# Side-chain replacements in a minibinder against a Styela major allergen

The site considered here, on a major allergen from Styela, poses a problem of mixed chemistry. Aromatic and aliphatic side chains lie among lysines, arginines, glutamates and exposed backbone, so a binder must cover nonpolar surface while accommodating the polar groups around it.

The target sequence, which may be one domain of the protein, is: MAFAGTYVLTGRVNYEKFAEASGATPEQIAKGKDVKPKTEITVNGDTYTVKRIFPNQTTTNTFTLGVPTELTLVEGKKAKATVTLEGGKLITQNENSKSVTELSGSELKETITFKGETMSRTSTRA

The starting binder, a helical miniprotein of 85 residues, is: MSIYDEVIEILRELRREADDPDSRRNLRNYINRVRRAKRRGNEAELLKVASDIVAEAFAEDFDPPGLEDYRDIYELVKRYYNRRH

Modelled complex:
Amino acid sequence: MAFAGTYVLTGRVNYEKFAEASGATPEQIAKGKDVKPKTEITVNGDTYTVKRIFPNQTTTNTFTLGVPTELTLVEGKKAKATVTLEGGKLITQNENSKSVTELSGSELKETITFKGETMSRTSTRA
Amino acid sequence: MSIYDEVIEILRELRREADDPDSRRNLRNYINRVRRAKRRGNEAELLKVASDIVAEAFAEDFDPPGLEDYRDIYELVKRYYNRRH
């Protein structure tokens, strides 16, 4: 319920260092930094549907808290993850990465750590 | 088999494994861009397509391991390009 809503990206923190650690080139980083995805979240009990809308792709994932799920990633790639709710935050644990999603007022903050670098993105409720 | 055909085959396999309409459409569009680069004999255009795939995928997803196949395509094309330029 609290997370339900529509959000538009407003900012990123540490995007360039995170992208470099992930193997992106300076040209790839420059191209990606201006993308402003929209995120739509619907909640029914412990089941979440997260839709992410990009210029050329929309992904939709449905998961139930605590239930291992195969999430659809970029361009049809899949990753096994389990999402839990801990201290009011959604925790997504994959094999090589951890992400934390939290809501503060009208701002959705998503934080991911990979290879020792941490990036966050902030989206504002539309 | 040309480098263009190698990239096309990899993208076609990834597309066959994708089951959502947007991914299948996006992968088809990348394949078409590689075909155009092949017709023009434009290796710089091929490199740009390979780089665009990574850039767009990274901007859309926080999960770097999900980008592995696309980074592999980029590295394949980059290695080919560097030998010739």

All structures and binding outcomes here are computed, and none comes from an assay. At each step a script makes one or more replacements in the parent sequence, meaning the best design so far, and the variant is compared with that parent.

## 1. Position 23

If glycine were put in place of Ser23 in the binder's second helix, binding would probably be improved. The serine hydrogen-bonds to target Gln57 and the backbone of Gly76 and rests against Glu75, whereas glycine only grazes these residues. Lost contacts do not explain a gain, although the serine may crowd this spot or repay too little of the cost of shedding water. Gly23 enters the parent sequence.

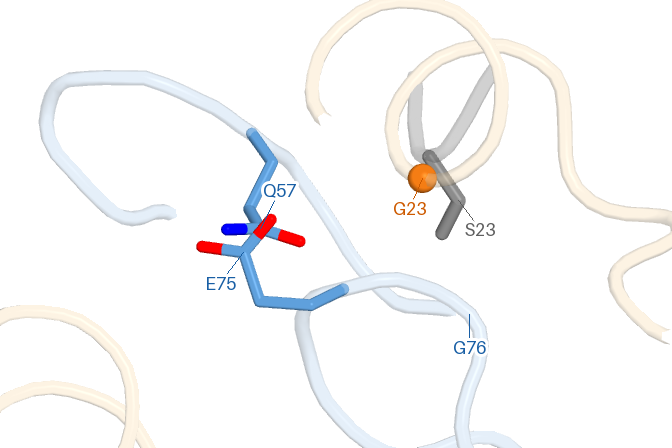
Glycine in place of Ser23 near target Gln57, Glu75 and Gly76, with the old side chain gray, the new one orange and target residues blue. In every panel, a dashed line is a polar contact in that particular model; some don't hold up in repeat predictions, and the text doesn't count them.

## 2. Positions 62 and 63

Threonine in place of Phe62, with proline in place of Asp63, weakens predicted binding. Both lie in the loop after the binder's third helix. Phe62 covers a patch of target strand that includes Glu110, Ile112, Met119 and Arg121, while the smaller threonine meets Leu73 instead. Pro63 reaches target Phe18 and Phe114 but gives up the aspartate's hydrogen bonds to Asn94 and Ser97, and binder Pro64 loses Ser22 and Phe114 of the target. Either the missing ring or a reshaped loop could be responsible. The parent sequence is retained.

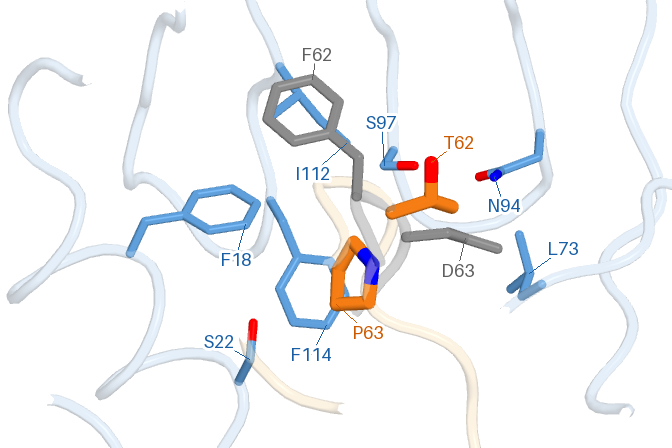
Threonine in place of Phe62 and proline in place of Asp63, with target Phe18, Leu73, Asn94, Ile112 and Phe114.

## 3. Positions 58 and 59

The binder's third helix is modified through leucine in place of Phe58 and glutamate in place of Ala59, and its predicted affinity rises. The phenylalanine lies against target Ser22 and Ala24, and the leucine against Ala24 and Gln28. Glu59 gives up the alanine's contact with target Gly32 and its backbone hydrogen bond to Arg12, but keeps Val35 and reaches Phe54. Next door, binder Glu60 gains target Leu73 and a backbone hydrogen bond to Arg121. The end of the helix may seat better, though neither replacement can be credited alone. Both are carried forward.

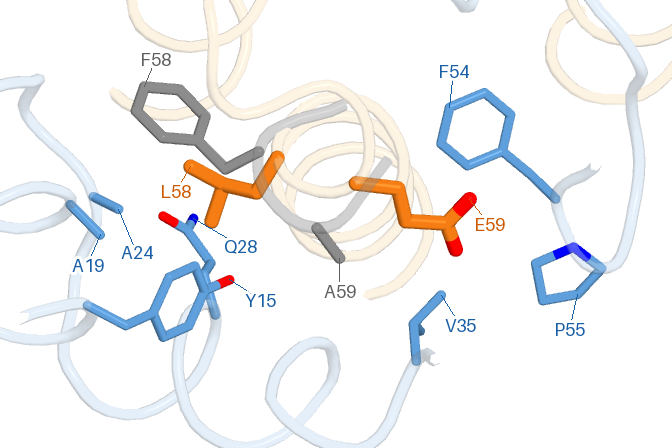
Leucine in place of Phe58 and glutamate in place of Ala59, with target Ala24, Gln28, Val35 and Phe54.

## 4. Positions 20 and 71

With glutamate in place of Asp20 and asparagine in place of Arg71, predicted binding falls sharply. Either acid at binder loop position 20 touches target Thr72. In the fourth helix, Asn71 hydrogen-bonds to the backbone of target Gly23, where arginine bonds to that of Ser22, and binder Tyr70 loses its bond to the backbone of target Glu75. These modest changes do not readily explain so large a drop. Neither replacement is kept.

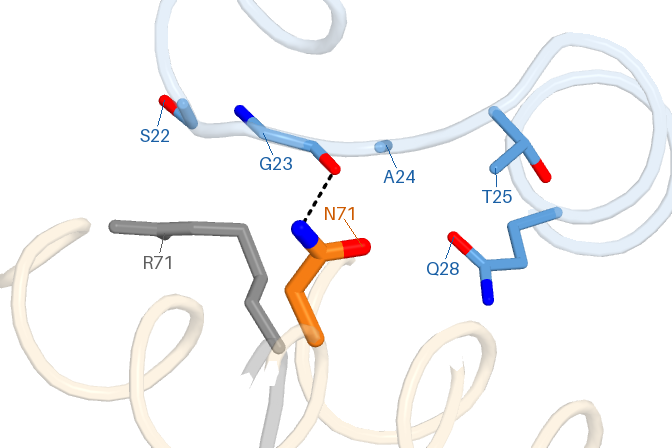
Asparagine in place of Arg71, with target Ser22, Gly23 and Ala24.

## 5. Positions 61, 63 and 71

If the binder had phenylalanine in place of Asp61, tryptophan in place of Asp63 and tyrosine in place of Arg71, binding would probably be severely compromised. Phe61 still touches target Met119 but cannot form the aspartate's salt bridges with Arg12 and Arg121. Trp63 adds target Asn94 to the existing Leu73 contact, and Tyr71 trades a hydrogen bond to the Ser22 backbone for contact with Ala24 and Gln28. Binder Asp22 and Arg25 also lose their bonds to the target backbone. The added aromatic surface apparently fails to offset these polar losses, and the variant is dropped.

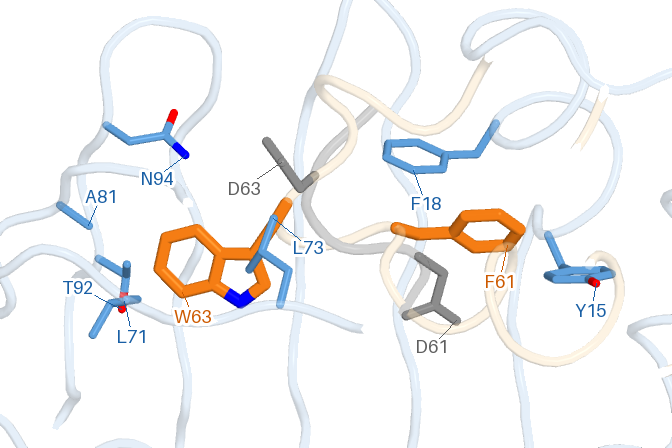
Phenylalanine in place of Asp61 and tryptophan in place of Asp63, with target Tyr15, Phe18, Leu73 and Asn94.

## 6. Position 53

Methionine in place of Ile53 weakens predicted binding. Neither residue at this third-helix position stays in contact with the target, yet the binder settles differently. Its Asp22 moves from target Gln57 and the Thr58 backbone to bond with Thr60, and its Arg25 releases the backbone of target Asn56. The effect is presumably indirect, perhaps through the packing of the binder's own helices. Ile53 stays.

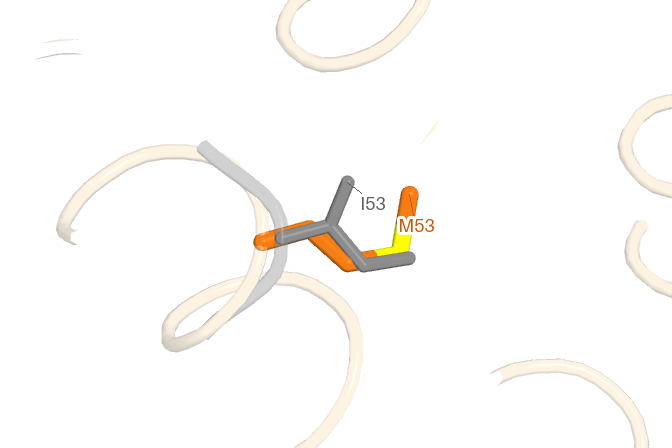
Methionine in place of Ile53, with the old binder laid onto the new pose and no target residue close enough to draw.

## 7. Position 56

Arginine in place of Glu56 modifies the third helix, and predicted affinity falls. The glutamate hydrogen-bonds to target Asn56 and lies against Glu75 despite their like charges. Arginine might seem the better partner for that acid, but it only skims target Asn56, Val74 and Glu75. The hydrogen bond and close fit may be worth more than relief of the repulsion. Glu56 is retained.

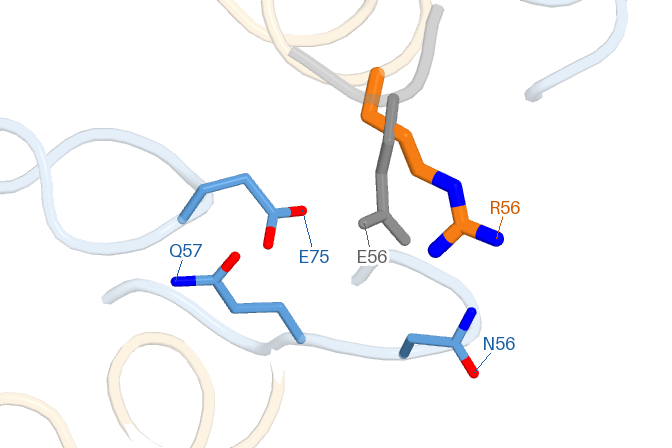
Arginine in place of Glu56, with target Asn56, Gln57 and Glu75.

## 8. Positions 19, 60 and 63

With tyrosine in place of Asp19, leucine in place of Glu60 and alanine in place of Asp63, predicted binding falls steeply. The variant cannot be placed reliably on the target, so its contacts are unknown. In the parent, Asp19 forms a salt bridge with target Lys78, Glu60 hydrogen-bonds to the backbone of Val74, and Asp63 touches Leu73. Removing these loop acids together may cost too much polar anchoring. The parent sequence stands.

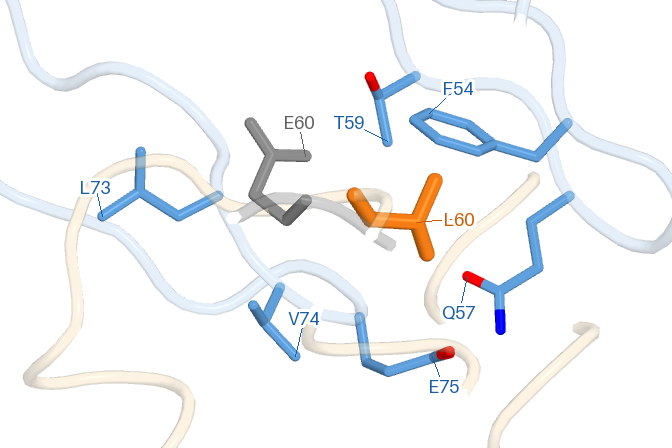
Leucine in place of Glu60, with target Phe54, Leu73 and Val74.

## 9. Positions 58 and 61

If tyrosine were put in place of Leu58 and threonine in place of Asp61, binding would probably be badly compromised. No dependable binding arrangement emerges. Tyrosine may be too large for the leucine's seat against target Ala24 and Gln28, and neutral threonine cannot form salt bridges with Arg12 and Arg121. As in step 5, a large loss accompanies removal of Asp61, but again other changes come with it. Both replacements are discarded.

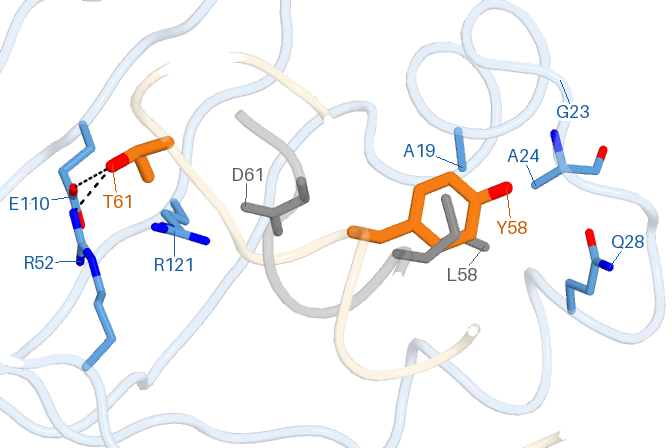
Tyrosine in place of Leu58 and threonine in place of Asp61, with target Ala24, Gln28, Arg52 and Arg121.

## 10. Positions 59 and 60

Glutamine in place of Glu59, with leucine in place of Glu60, greatly weakens predicted binding. Gln59 leaves target Phe54 and hydrogen-bonds to the backbone of Lys31. Leu60 touches target Phe54, Gln57 and Val74, but the bonds to the Val74 backbone and Arg121 disappear. Binder Leu58 moves from target Ala24 and Gln28 to Tyr15 and Ala19, and binder Glu56 loses its bond to target Asn56. The pair appears to unseat the end of the third helix and is not kept.

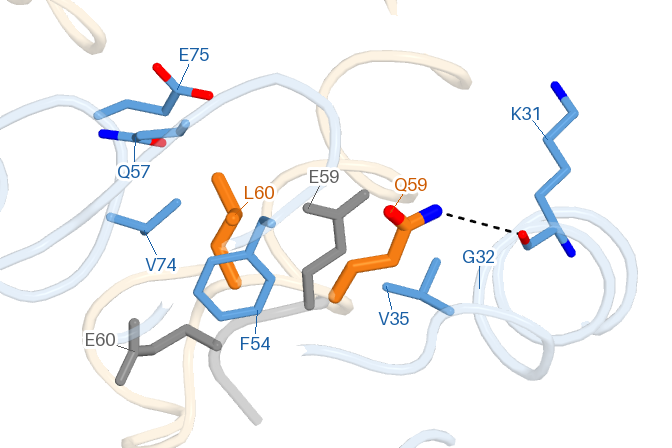
Glutamine in place of Glu59 and leucine in place of Glu60, with target Lys31, Val35, Phe54 and Val74.

## 11. Position 60

The loop is modified through aspartate in place of Glu60, and predicted affinity holds roughly steady. The shorter acid keeps contact with target Val74 and trades Leu73 for Phe54, while the hydrogen bonds to the Val74 backbone and Arg121 lapse. Those bonds therefore seem dispensable, and the losses with leucine may instead reflect its bulk, its lack of charge or the accompanying replacements. The parent sequence keeps Glu60.

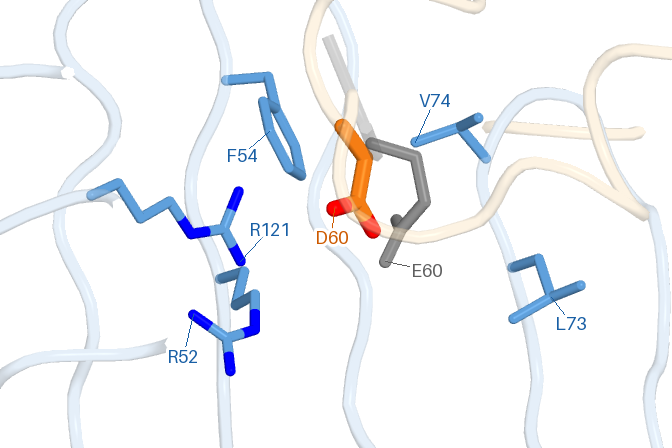
Aspartate in place of Glu60, with target Phe54, Leu73, Val74 and Arg121.

## 12. Position 69

With leucine in place of Asp69, predicted binding falls. The aspartate, in the fourth helix, forms a salt bridge with target Lys77, whereas leucine finds no lasting partner on the target. Because this replacement is made alone, it supports the inference that the charge pair contributes. Asp69 stays.

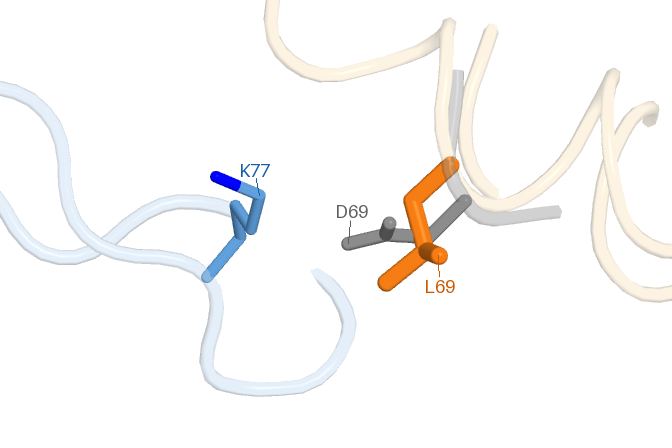
Leucine in place of Asp69, with target Lys77.

## 13. Positions 51, 59 and 64

If the binder carried tryptophan in place of Ser51, methionine in place of Glu59 and threonine in place of Pro64, binding would probably be severely compromised. The modelled complex is too uncertain to yield contacts. In the parent, Ser51 brushes target Gln28 and Lys31, Glu59 meets Val35 and Phe54, and Pro64 sits against Phe18, Ser22 and Phe114. A bulky ring at position 51 could obstruct the third helix, but the effects cannot be separated. The variant is set aside.

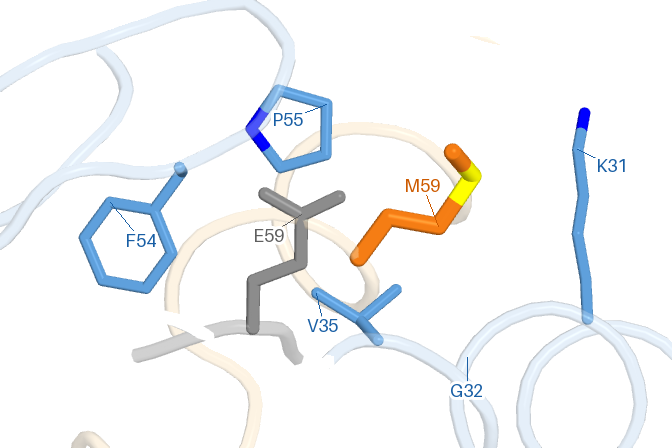
Methionine in place of Glu59, with target Lys31, Val35 and Phe54.

## 14. Positions 20 and 56

Leucine in place of Asp20, with lysine in place of Glu56, greatly weakens predicted binding. Leu20 keeps target Thr72 and adds Gly76, and Lys56 forms a salt bridge with target Glu75 but loses the hydrogen bond to Asn56. The binder also moves, and its Asp22 and Arg25 lose their bonds to the target backbone. A new charge pair apparently does not compensate for this displacement, although either replacement could cause it. Neither is carried forward.

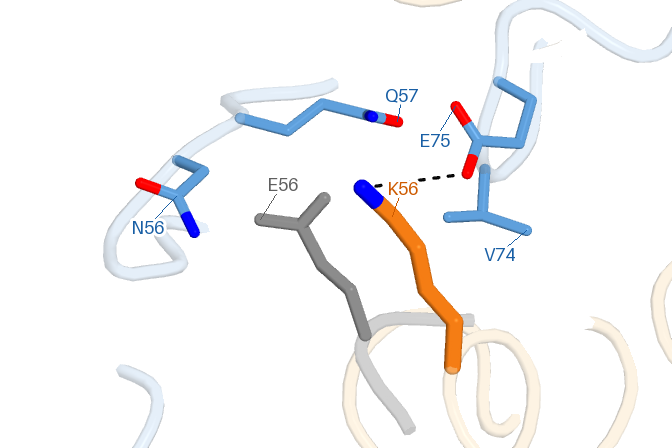
Lysine in place of Glu56, with target Asn56, Gln57 and Glu75.

## 15. Position 51

The third helix is modified through tyrosine in place of Ser51, and predicted affinity falls sharply. The serine makes only light contact with target Gln28 and Lys31, yet the variant has no reliable placement. Together with the tryptophan variant of step 13, this suggests that the facing target helix leaves too little room for an aromatic ring. Ser51 is retained.

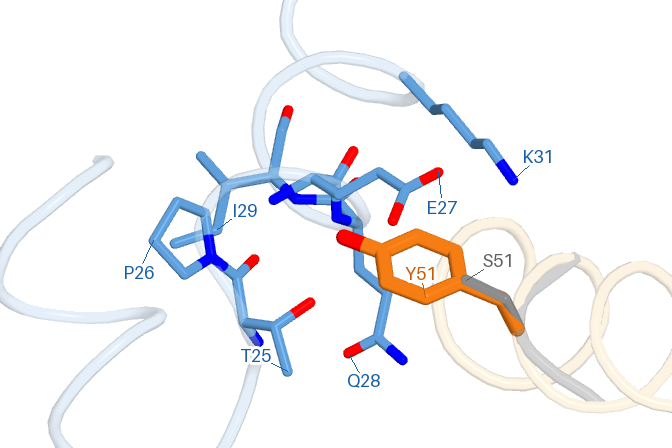
Tyrosine in place of Ser51, with the variant laid onto the earlier design's pose near target Gln28 and Lys31.

## 16. Positions 60, 63 and 64

With aspartate in place of Glu60, isoleucine in place of Asp63 and alanine in place of Pro64, predicted binding rises greatly. Asp60 touches target Phe54 and Val74 and here keeps the hydrogen bond to the Val74 backbone. Ile63 extends the aspartate's Leu73 contact to target Val74 and Lys77, putting a branched hydrocarbon against largely aliphatic surface. Ala64, at the start of the fourth helix, gives up target Ser22 but retains Phe18 and Phe114. Binder Asp61 fits more closely against target Arg12 and Arg121, and binder Phe62 gains target Arg52.

Since Asp60 alone makes little difference, the gain probably involves Ile63, Ala64 or the combination, perhaps through better nonpolar burial and a less constrained backbone. All three are carried forward.

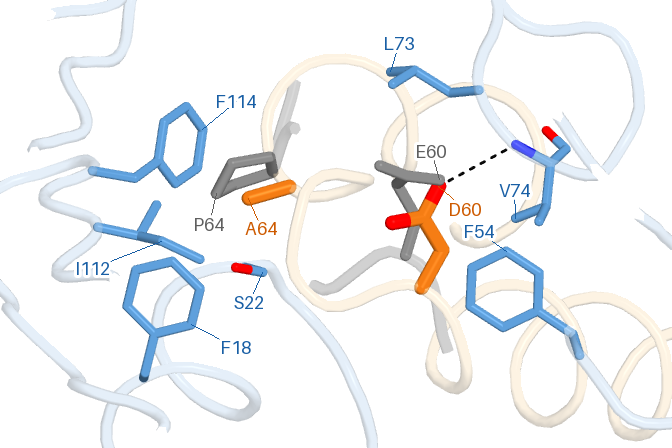
Aspartate in place of Glu60 and alanine in place of Pro64, with target Phe18, Phe54, Val74 and Phe114.

## The resulting design and what the target favors

The step 16 variant is the best overall, with a confidently modelled interface and much stronger predicted binding than the start. It carries Gly23, Leu58, Glu59, Asp60, Ile63 and Ala64.

Its sequence is: MSIYDEVIEILRELRREADDPDGRRNLRNYINRVRRAKRRGNEAELLKVASDIVAEALEDDFIAPGLEDYRDIYELVKRYYNRRH

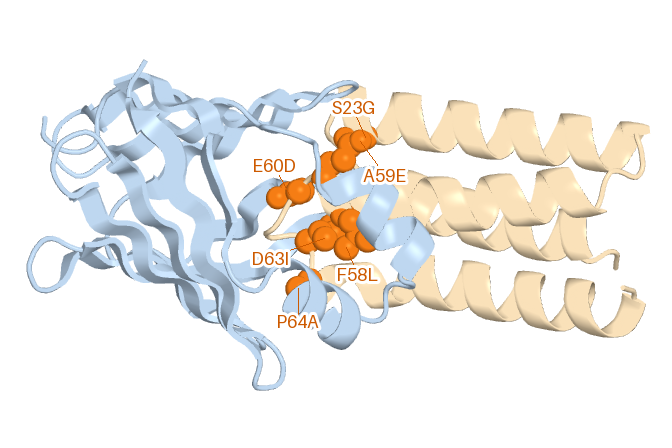
The whole final complex, with the target pale blue, the binder pale orange and side chains that differ from the start as orange spheres.

The predictions favor an interface centered on binder positions 58 to 64, although most evidence there comes from grouped replacements. The preferred nonpolar residues are leucine at 58 against target Ala24, Gln28 and Ile29, phenylalanine at 62 over Ile112 and Arg121, isoleucine at 63 against Leu73 and Val74, and alanine at 64 against Phe18 and Phe114. Between them the models favor acids: glutamate at 59, either acid at 60, and aspartate at 61 facing target Arg12 and Arg121.

Around this center, the predictions favor glycine at binder position 23, a small residue such as serine at 51, glutamate at 56 bonded to target Asn56, and aspartate at 69 paired with target Lys77. They disfavor aromatic bulk at 51, positive charge at 56, and methionine at 53, even though that position does not touch the target. Variants that break the bonds from binder Asp22 and Arg25 to the target backbone are also consistently predicted to bind less well.